Substitutions in a minibinder against co-chaperonin GroES

Target, bacterial co-chaperonin GroES: MSIKPLYDRVVVKRLAAETTSKGGIVIPDKAAEKSTQGEVVAVGDGALLDNGQLRPLSIKVGDRIVFGQYAGSEIKMEGDTYLIIKESDILAVVEQPRAQEKAA

Starting binder: SPRPVDFTVGGIRIRVYAHVARDFRRAVQLLVDGEDPADFPETRRLLDLLPFIRHESKATLRRIIALADEALQ

This is the structural model for those sequences.
Amino acid sequence: MSIKPLYDRVVVKRLAAETTSKGGIVIPDKAAEKSTQGEVVAVGDGALLDNGQLRPLSIKVGDRIVFGQYAGSEIKMEGDTYLIIKESDILAVVEQPRAQEKAA
Amino acid sequence: SPRPVDFTVGGIRIRVYAHVARDFRRAVQLLVDGEDPADFPETRRLLDLLPFIRHESKATLRRIIALADEALQ
């Protein structure tokens, strides 16, 4: 993977319908605005602040994110499709917990 | 200034970004009230999160609201 997003952008690989499909989560078939998920494969260096400093993103490579189905721009690399998404278009980070290791 | 809303449901840890925490709180309140967040412009884009929480009990949804209220203080 050779994509490095700028600043407050992340690159995600959209998860297949089988992993985020209606079978695991009940989603209306005819939703006006559908959600989707992607696995983060690259993160930018952070949001550029007015003072020239970078504020790191709270998103890490390997995280799963939720975003609107029209968010981001598609790119194709090496036979795969990726999305470049701005932080402001990301709604949530969804982590698969290590089950019993977490939660306090 | 808002903080992320962080919680676990169904064994899945969810962190809602701070910049949408207020709208997320409202979306969950609409679910508790038996309304559809898709009918409200300010919560429509947050429908992406609903599959993870919409089947939870009202008690759990209210707990998520309390966490969002803390994050918004």
């Amino acid at each position: 993977m050779s994509i490095k997003p700028l600043y407050d952008r992340v690159v995600v690989k959209r998860l297949a319908a089988e992993t985020t499909s209606k079978g695991g989560i009940v989603i209306p078939d005819k939703a006006a605005e559908k959600s989707t998920q992607g696995e983060v494969v690259a993160v930018g260096d952070g949001a550029l602040l007015d003072n020239g400093q970078l504020r790191p993103l709270s998103i890490k490579v390997g995280d799963r994110i939720v975003f609107g189905q029209y968010a981001g721009s598609e790119i194709k690399m090496e036979g795969d499709t990726y999305l470049i998404i701005k932080e402001s278009d990301i709604l949530a980070v969804v982590e698969q917990p290590r089950a019993q290791e977490k939660a306090a | 200034s808002p903080r992320p809303v962080d919680f676990t449901v169904g064994g899945i840890r969810i962190r809602v970004y701070a910049h949408v925490a207020r709208d997320f709180r409202r979306a969950v309140q609409l679910l508790v009230d038996g309304e559809d967040p898709a009918d409200f412009p300010e919560t429509r884009r947050l429908l992406d999160l609903l599959p993870f929480i919409r089947h939870e009990s009202k008690a759990t949804l209210r707990r998520i609201i309390a966490l969002a209220d803390e994050a918004l203080q």

All structures and binding effects described here were computed rather than measured.

1. H19L left predicted affinity essentially unchanged. In the starting binder, this loop histidine formed a hydrogen bond to the backbone of target I90. Leucine gave up that bond but rested against target S88, while binder Y17 gained contact with target L91. The added packing may have offset the lost bond. The starting binder remained the parent.

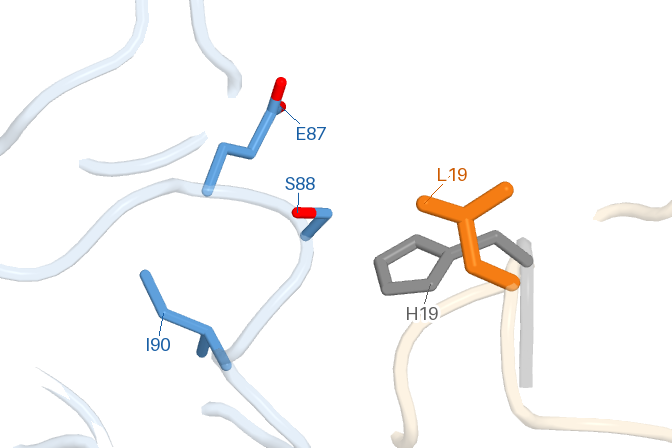
H19L beside target E87, S88 and I90, with the old side chain in gray, the new one in orange and target residues in blue. Dashes in these pictures mark polar contacts in a single prediction; only those that persist from model to model count as bonds in the text.

2. D48P produced a large increase in predicted affinity. The aspartate, in the binder's second helix, had only grazed a partly hydrophobic target patch that included T36, V66, F67 and L91. Proline settled against T36 and L91, and binder I14 gained contact with target V94. A compact nonpolar ring probably suited this patch better than a carboxylate, which is costly to withdraw from water. This mutant became the parent.

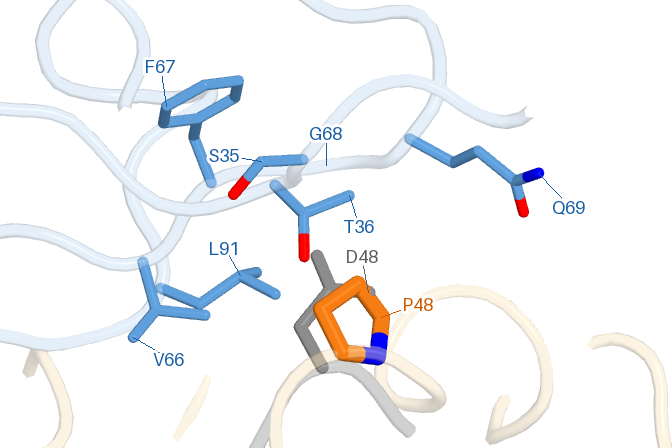
D48P with target S35, T36, V66, F67, G68, Q69 and L91.

3. With I12F+V16K, predicted affinity decreased sharply. Both positions lay in the binder's second strand, I12 just reaching target V94 to Q96, and V16 just reaching target L91 and A92. The mutant could not be placed reliably on the target. Crowding by phenylalanine or a lysine charge beside nonpolar residues could have been responsible, but the two were not separated.

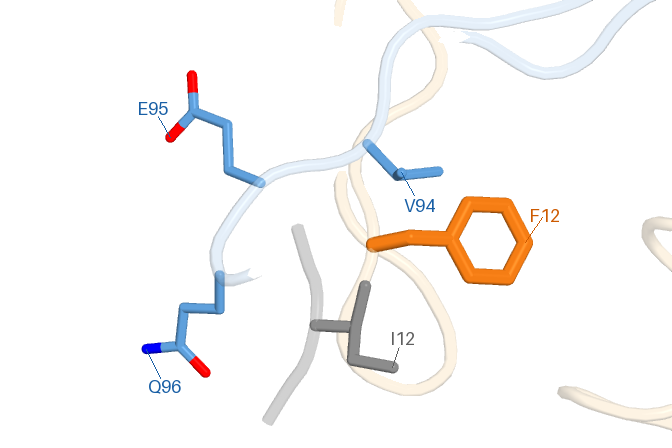
I12F superimposed on the parent's pose, near target V94, E95 and Q96.

4. I12L+I14L made no appreciable difference to predicted affinity and was not kept. On the binder's second strand, L12 fitted against target V94 and Q96 more closely than isoleucine had. L14, however, lost the contact with target V94 and only brushed V93. The changes in side-chain branching appeared to redistribute packing without a net benefit.

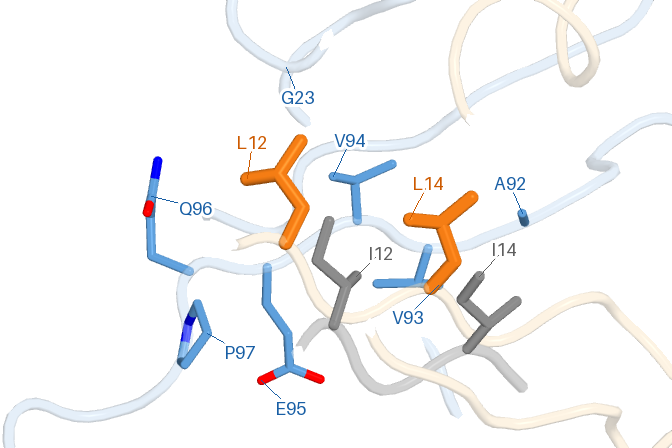
I12L+I14L with target G23 and the stretch from A92 to P97.

5. F52N decreased predicted affinity. From the binder's second helix, phenylalanine had covered target V66 and V94. Asparagine merely skimmed target G24 and Q37, and binder I14 also lost its contact with V94. A small amide was presumably a poor replacement for a broad nonpolar ring over these valines.

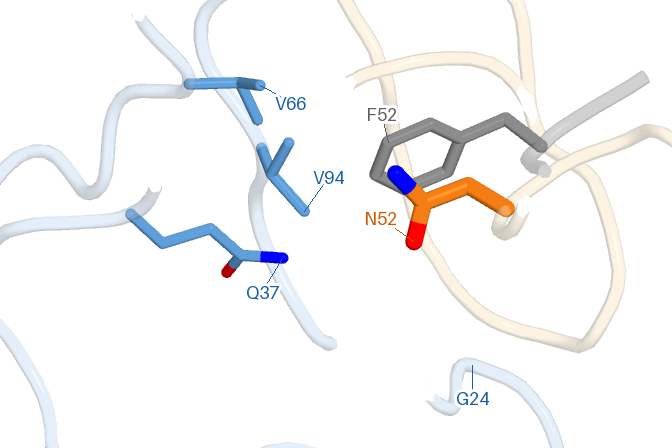
F52N among target G24, Q37, V66 and V94.

6. Predicted affinity fell steeply with L49D. In the parent, this leucine of the second helix lay against target V66 and L91. No dependable model of the mutant complex emerged, so its contacts were unknown. The likely penalty was the loss of hydrophobic packing together with the introduction of a charge against nonpolar side chains.

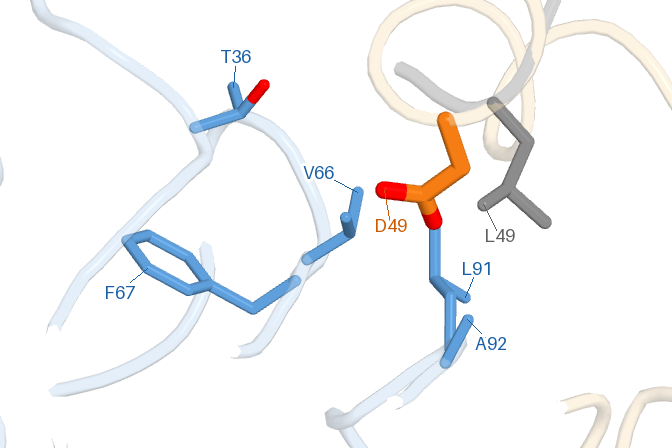
L49D superimposed on the parent's pose, with target T36, V66, F67, L91 and A92.

7. Y17S+L49H caused a large decrease in predicted affinity. Binder Y17, in a loop, had formed hydrogen bonds to target S58 and E87 and nestled among I59, I90 and L91, while binder L49 had covered target V66 and L91. The mutant's binding geometry was uncertain. Serine lacks the reach of tyrosine and histidine is more polar than leucine, so either substitution could have contributed.

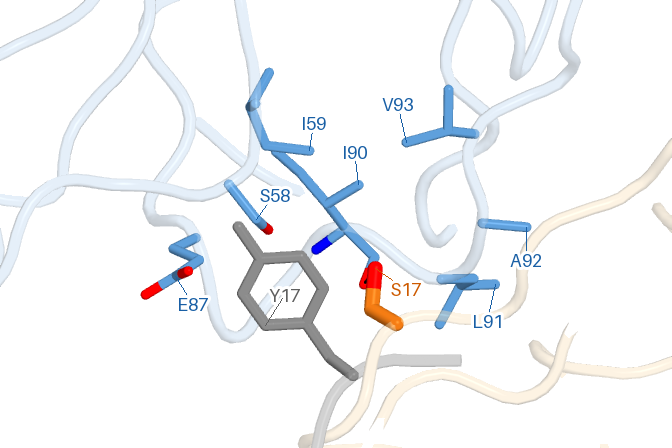
Y17S with target S58, I59, E87 and I90 to V93.

8. I12L+L46V increased predicted affinity. On the binder's strand, L12 turned a marginal contact into packing against target V94 and Q96. In the second helix, the shorter V46 largely withdrew from target L91, and binder F52 gained contact with target Q37. The helix may have settled more favorably, but neither substitution was tested alone, and I12L had brought no net gain alongside I14L. Both joined D48P in the new parent.

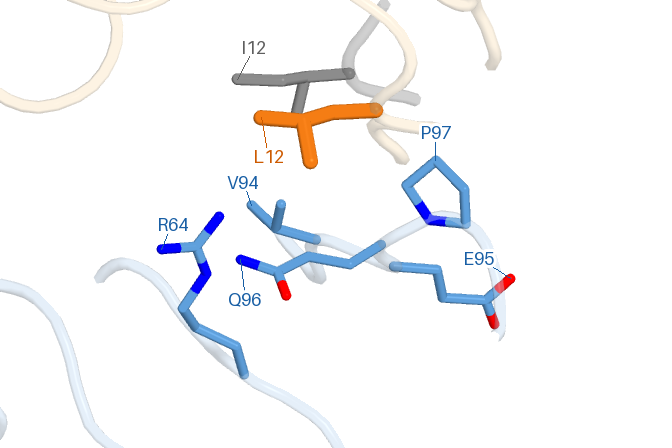
I12L near target R64 and V94 to P97.

9. For R13F+F52K, predicted affinity decreased. Binder F13 preserved the strand's backbone hydrogen bond with target E95 but could not replace the arginine's salt bridge to it. Binder K52 formed a hydrogen bond to target Q37, yet left V66 and V94 and brought a positive charge close to target R64. Binder R15 also lost its salt bridge to E95, and binder Y17 its hydrogen bond to target E87. Poorer packing and less favorable electrostatics were both plausible causes.

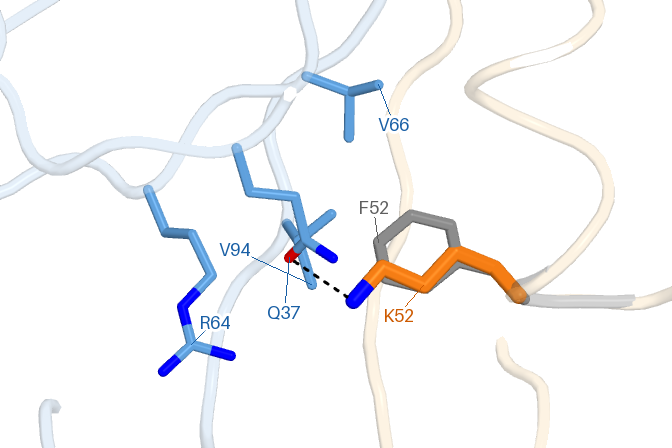
F52K with target Q37, R64, V66 and V94, the parent overlaid on the mutant's pose.

10. R15F+F52T greatly decreased predicted affinity. In the binder's strand, F15 kept the backbone hydrogen bond with target V93 and leaned on E95, but the salt bridges from binder R13 and R15 to that glutamate disappeared. In the helix, T52 no longer reached target V66 and V94 and scarcely met Q37. Uncovering the valines probably contributed, as with F52N, although each substitution's share was unresolved.

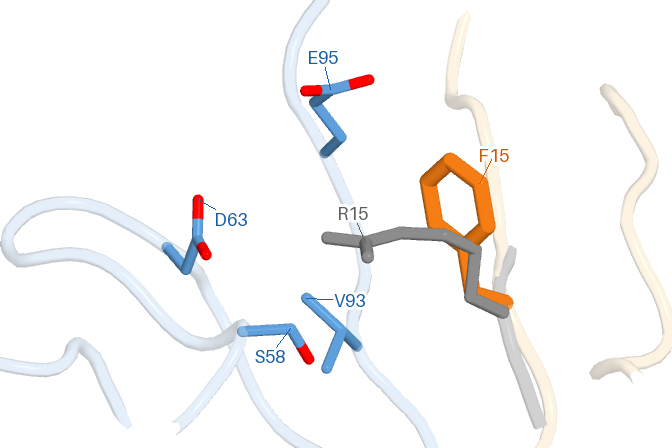
R15F beside target S58, D63, V93 and E95.

11. After R15V, predicted affinity stayed about the same, and the parent was retained. Valine maintained the backbone hydrogen bond with target V93 while losing the arginine's packing on V93 and salt bridge to E95. The hydrogen bond from binder Y17 to target E87 also disappeared. These side-chain contacts seemed dispensable, perhaps because valine favors the strand conformation that supports backbone pairing.

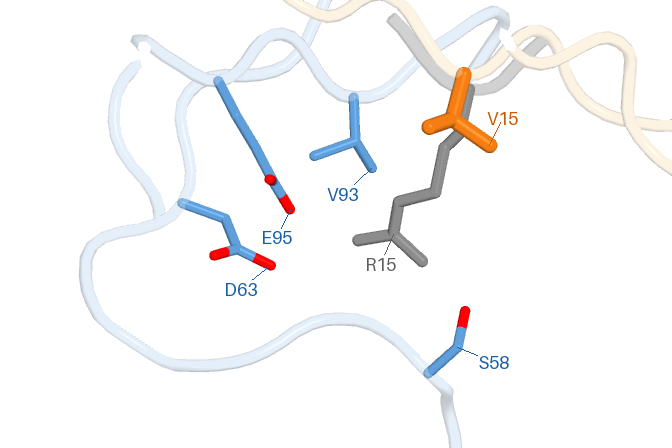
R15V beside target S58, D63, V93 and E95.

12. Y17E+H19M lowered predicted affinity. In the binder's loop, E17 still touched target I90 and L91 and kept the backbone bond to L91, but lost contact with I59 and E87. Binder M19 lay against target S88 without the histidine's hydrogen bonds, and binder R15 lost its salt bridge to target E95. Since H19L had been tolerated, suspicion fell on removing the tyrosine ring and placing an acid near E87, though this was not isolated.

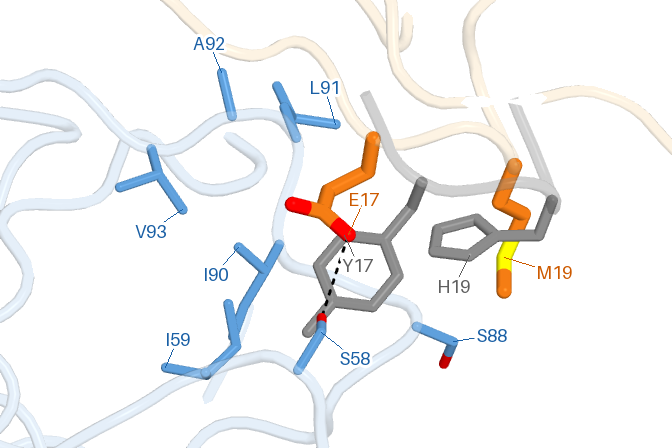
Y17E+H19M with target S58, I59, S88 and I90 to V93.

13. F52Q led to a decrease in predicted affinity. The binder's phenylalanine had spanned target Q37, V66 and V94, whereas glutamine made only glancing contact with Q37. Although longer than asparagine, it likewise failed to cover the valines, supporting the inference that this site favored a large hydrophobic group.

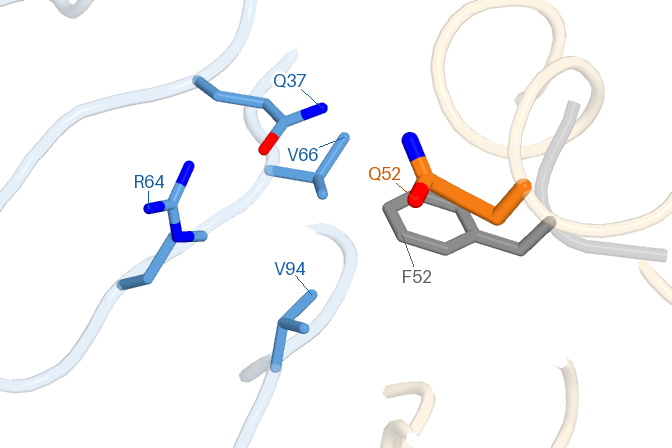
F52Q among target Q37, R64, V66 and V94.

14. With G11R+P48H, predicted affinity dropped substantially. Binder R11, in a loop, remained as peripheral to target E95, Q96 and P97 as glycine had been. In the helix, H48 kept contact with target T36 but lost L91. Together with D48P, this suggested a preference for a compact nonpolar residue at position 48, although replacing the flexible glycine could also have strained the loop.

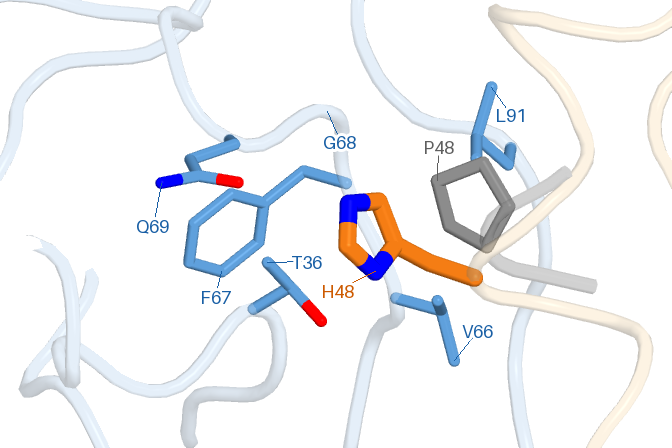
P48H with target T36, V66 to Q69, and L91.

15. H19S+R45M decreased predicted affinity. The binder's loop histidine had formed hydrogen bonds to the backbone of target S88 and I90 and rested on S88, whereas serine made no persistent contact. In the second helix, M45 gained packing against target L91, while binder R15 lost its packing on target V93. Unlike the tolerated leucine, serine may have been too small to reach S88, but an effect of R45M could not be excluded.

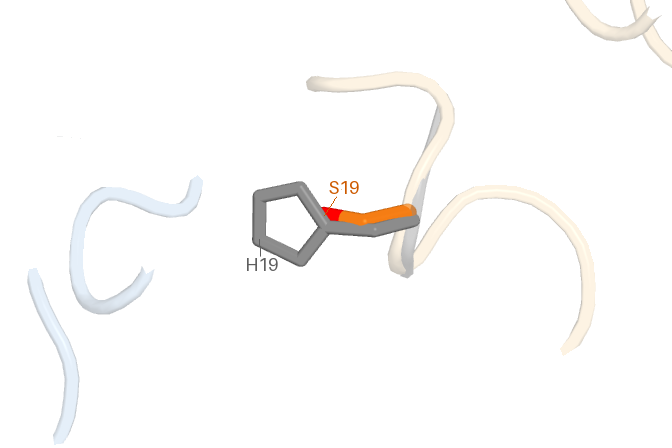
H19S, with the parent overlaid on the mutant's pose.

16. A large decrease in predicted affinity followed R15Y+V16T, and the binder shifted on the target. The backbone of binder residue 15 now paired with target L91 instead of V93, and the tyrosine engaged target S58, I59 and E87. Binder T16, in place of a loosely touching valine, bonded to the backbone of target I90 and contacted L91. Binder G11 replaced R13 as the backbone partner of target E95, while binder L12 and Y17 lost contact with target Q96 and I59, respectively. The strand had apparently slipped by two residues, and the new contacts seemed not to repay those displaced.

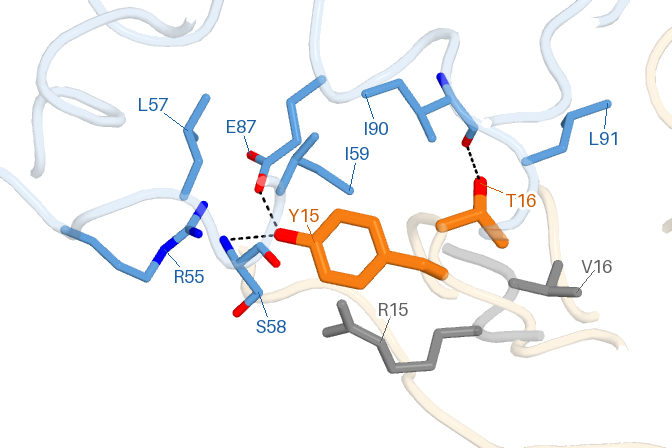
R15Y+V16T with target R55, L57, S58, I59, E87, I90 and L91, the parent overlaid on the mutant's pose.

The best design was mutant 8, which carried I12L+L46V+D48P and had much higher predicted affinity than the starting binder.

Final binder: SPRPVDFTVGGLRIRVYAHVARDFRRAVQLLVDGEDPADFPETRRVLPLLPFIRHESKATLRRIIALADEALQ

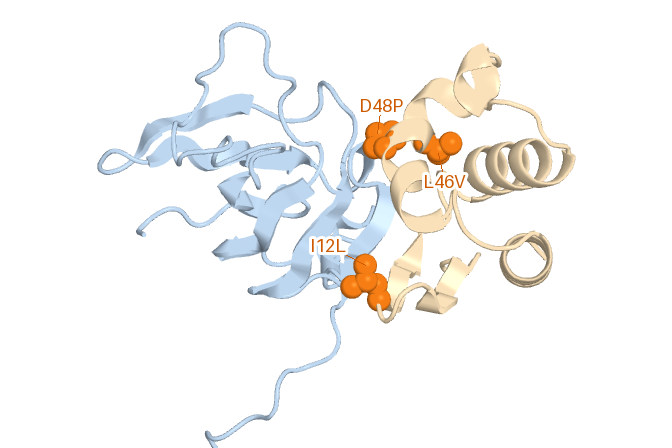
The final complex, with the target in pale blue, the binder in pale orange and the side chains from I12L+L46V+D48P as orange spheres.

Overall, the predictions favored a binder whose backbone at positions 13, 15 and 17 paired with target E95, V93 and L91, with aliphatic residues at 12 and 14 against target V94. In the adjoining binder loop, they favored tyrosine at 17 and a residue at 19 large enough to reach target S88. On the binder's helix, they favored compact P48, aliphatic L49 and aromatic F52 over target T36, V66, L91 and V94. Binder R13 and R15 complemented target E95, although valine served about as well at 15. The clearest things to avoid were aspartate at binder positions 48 and 49 and polar side chains at 52. Evidence from paired substitutions also argued against removing the ring at 17 or shifting the strand's register.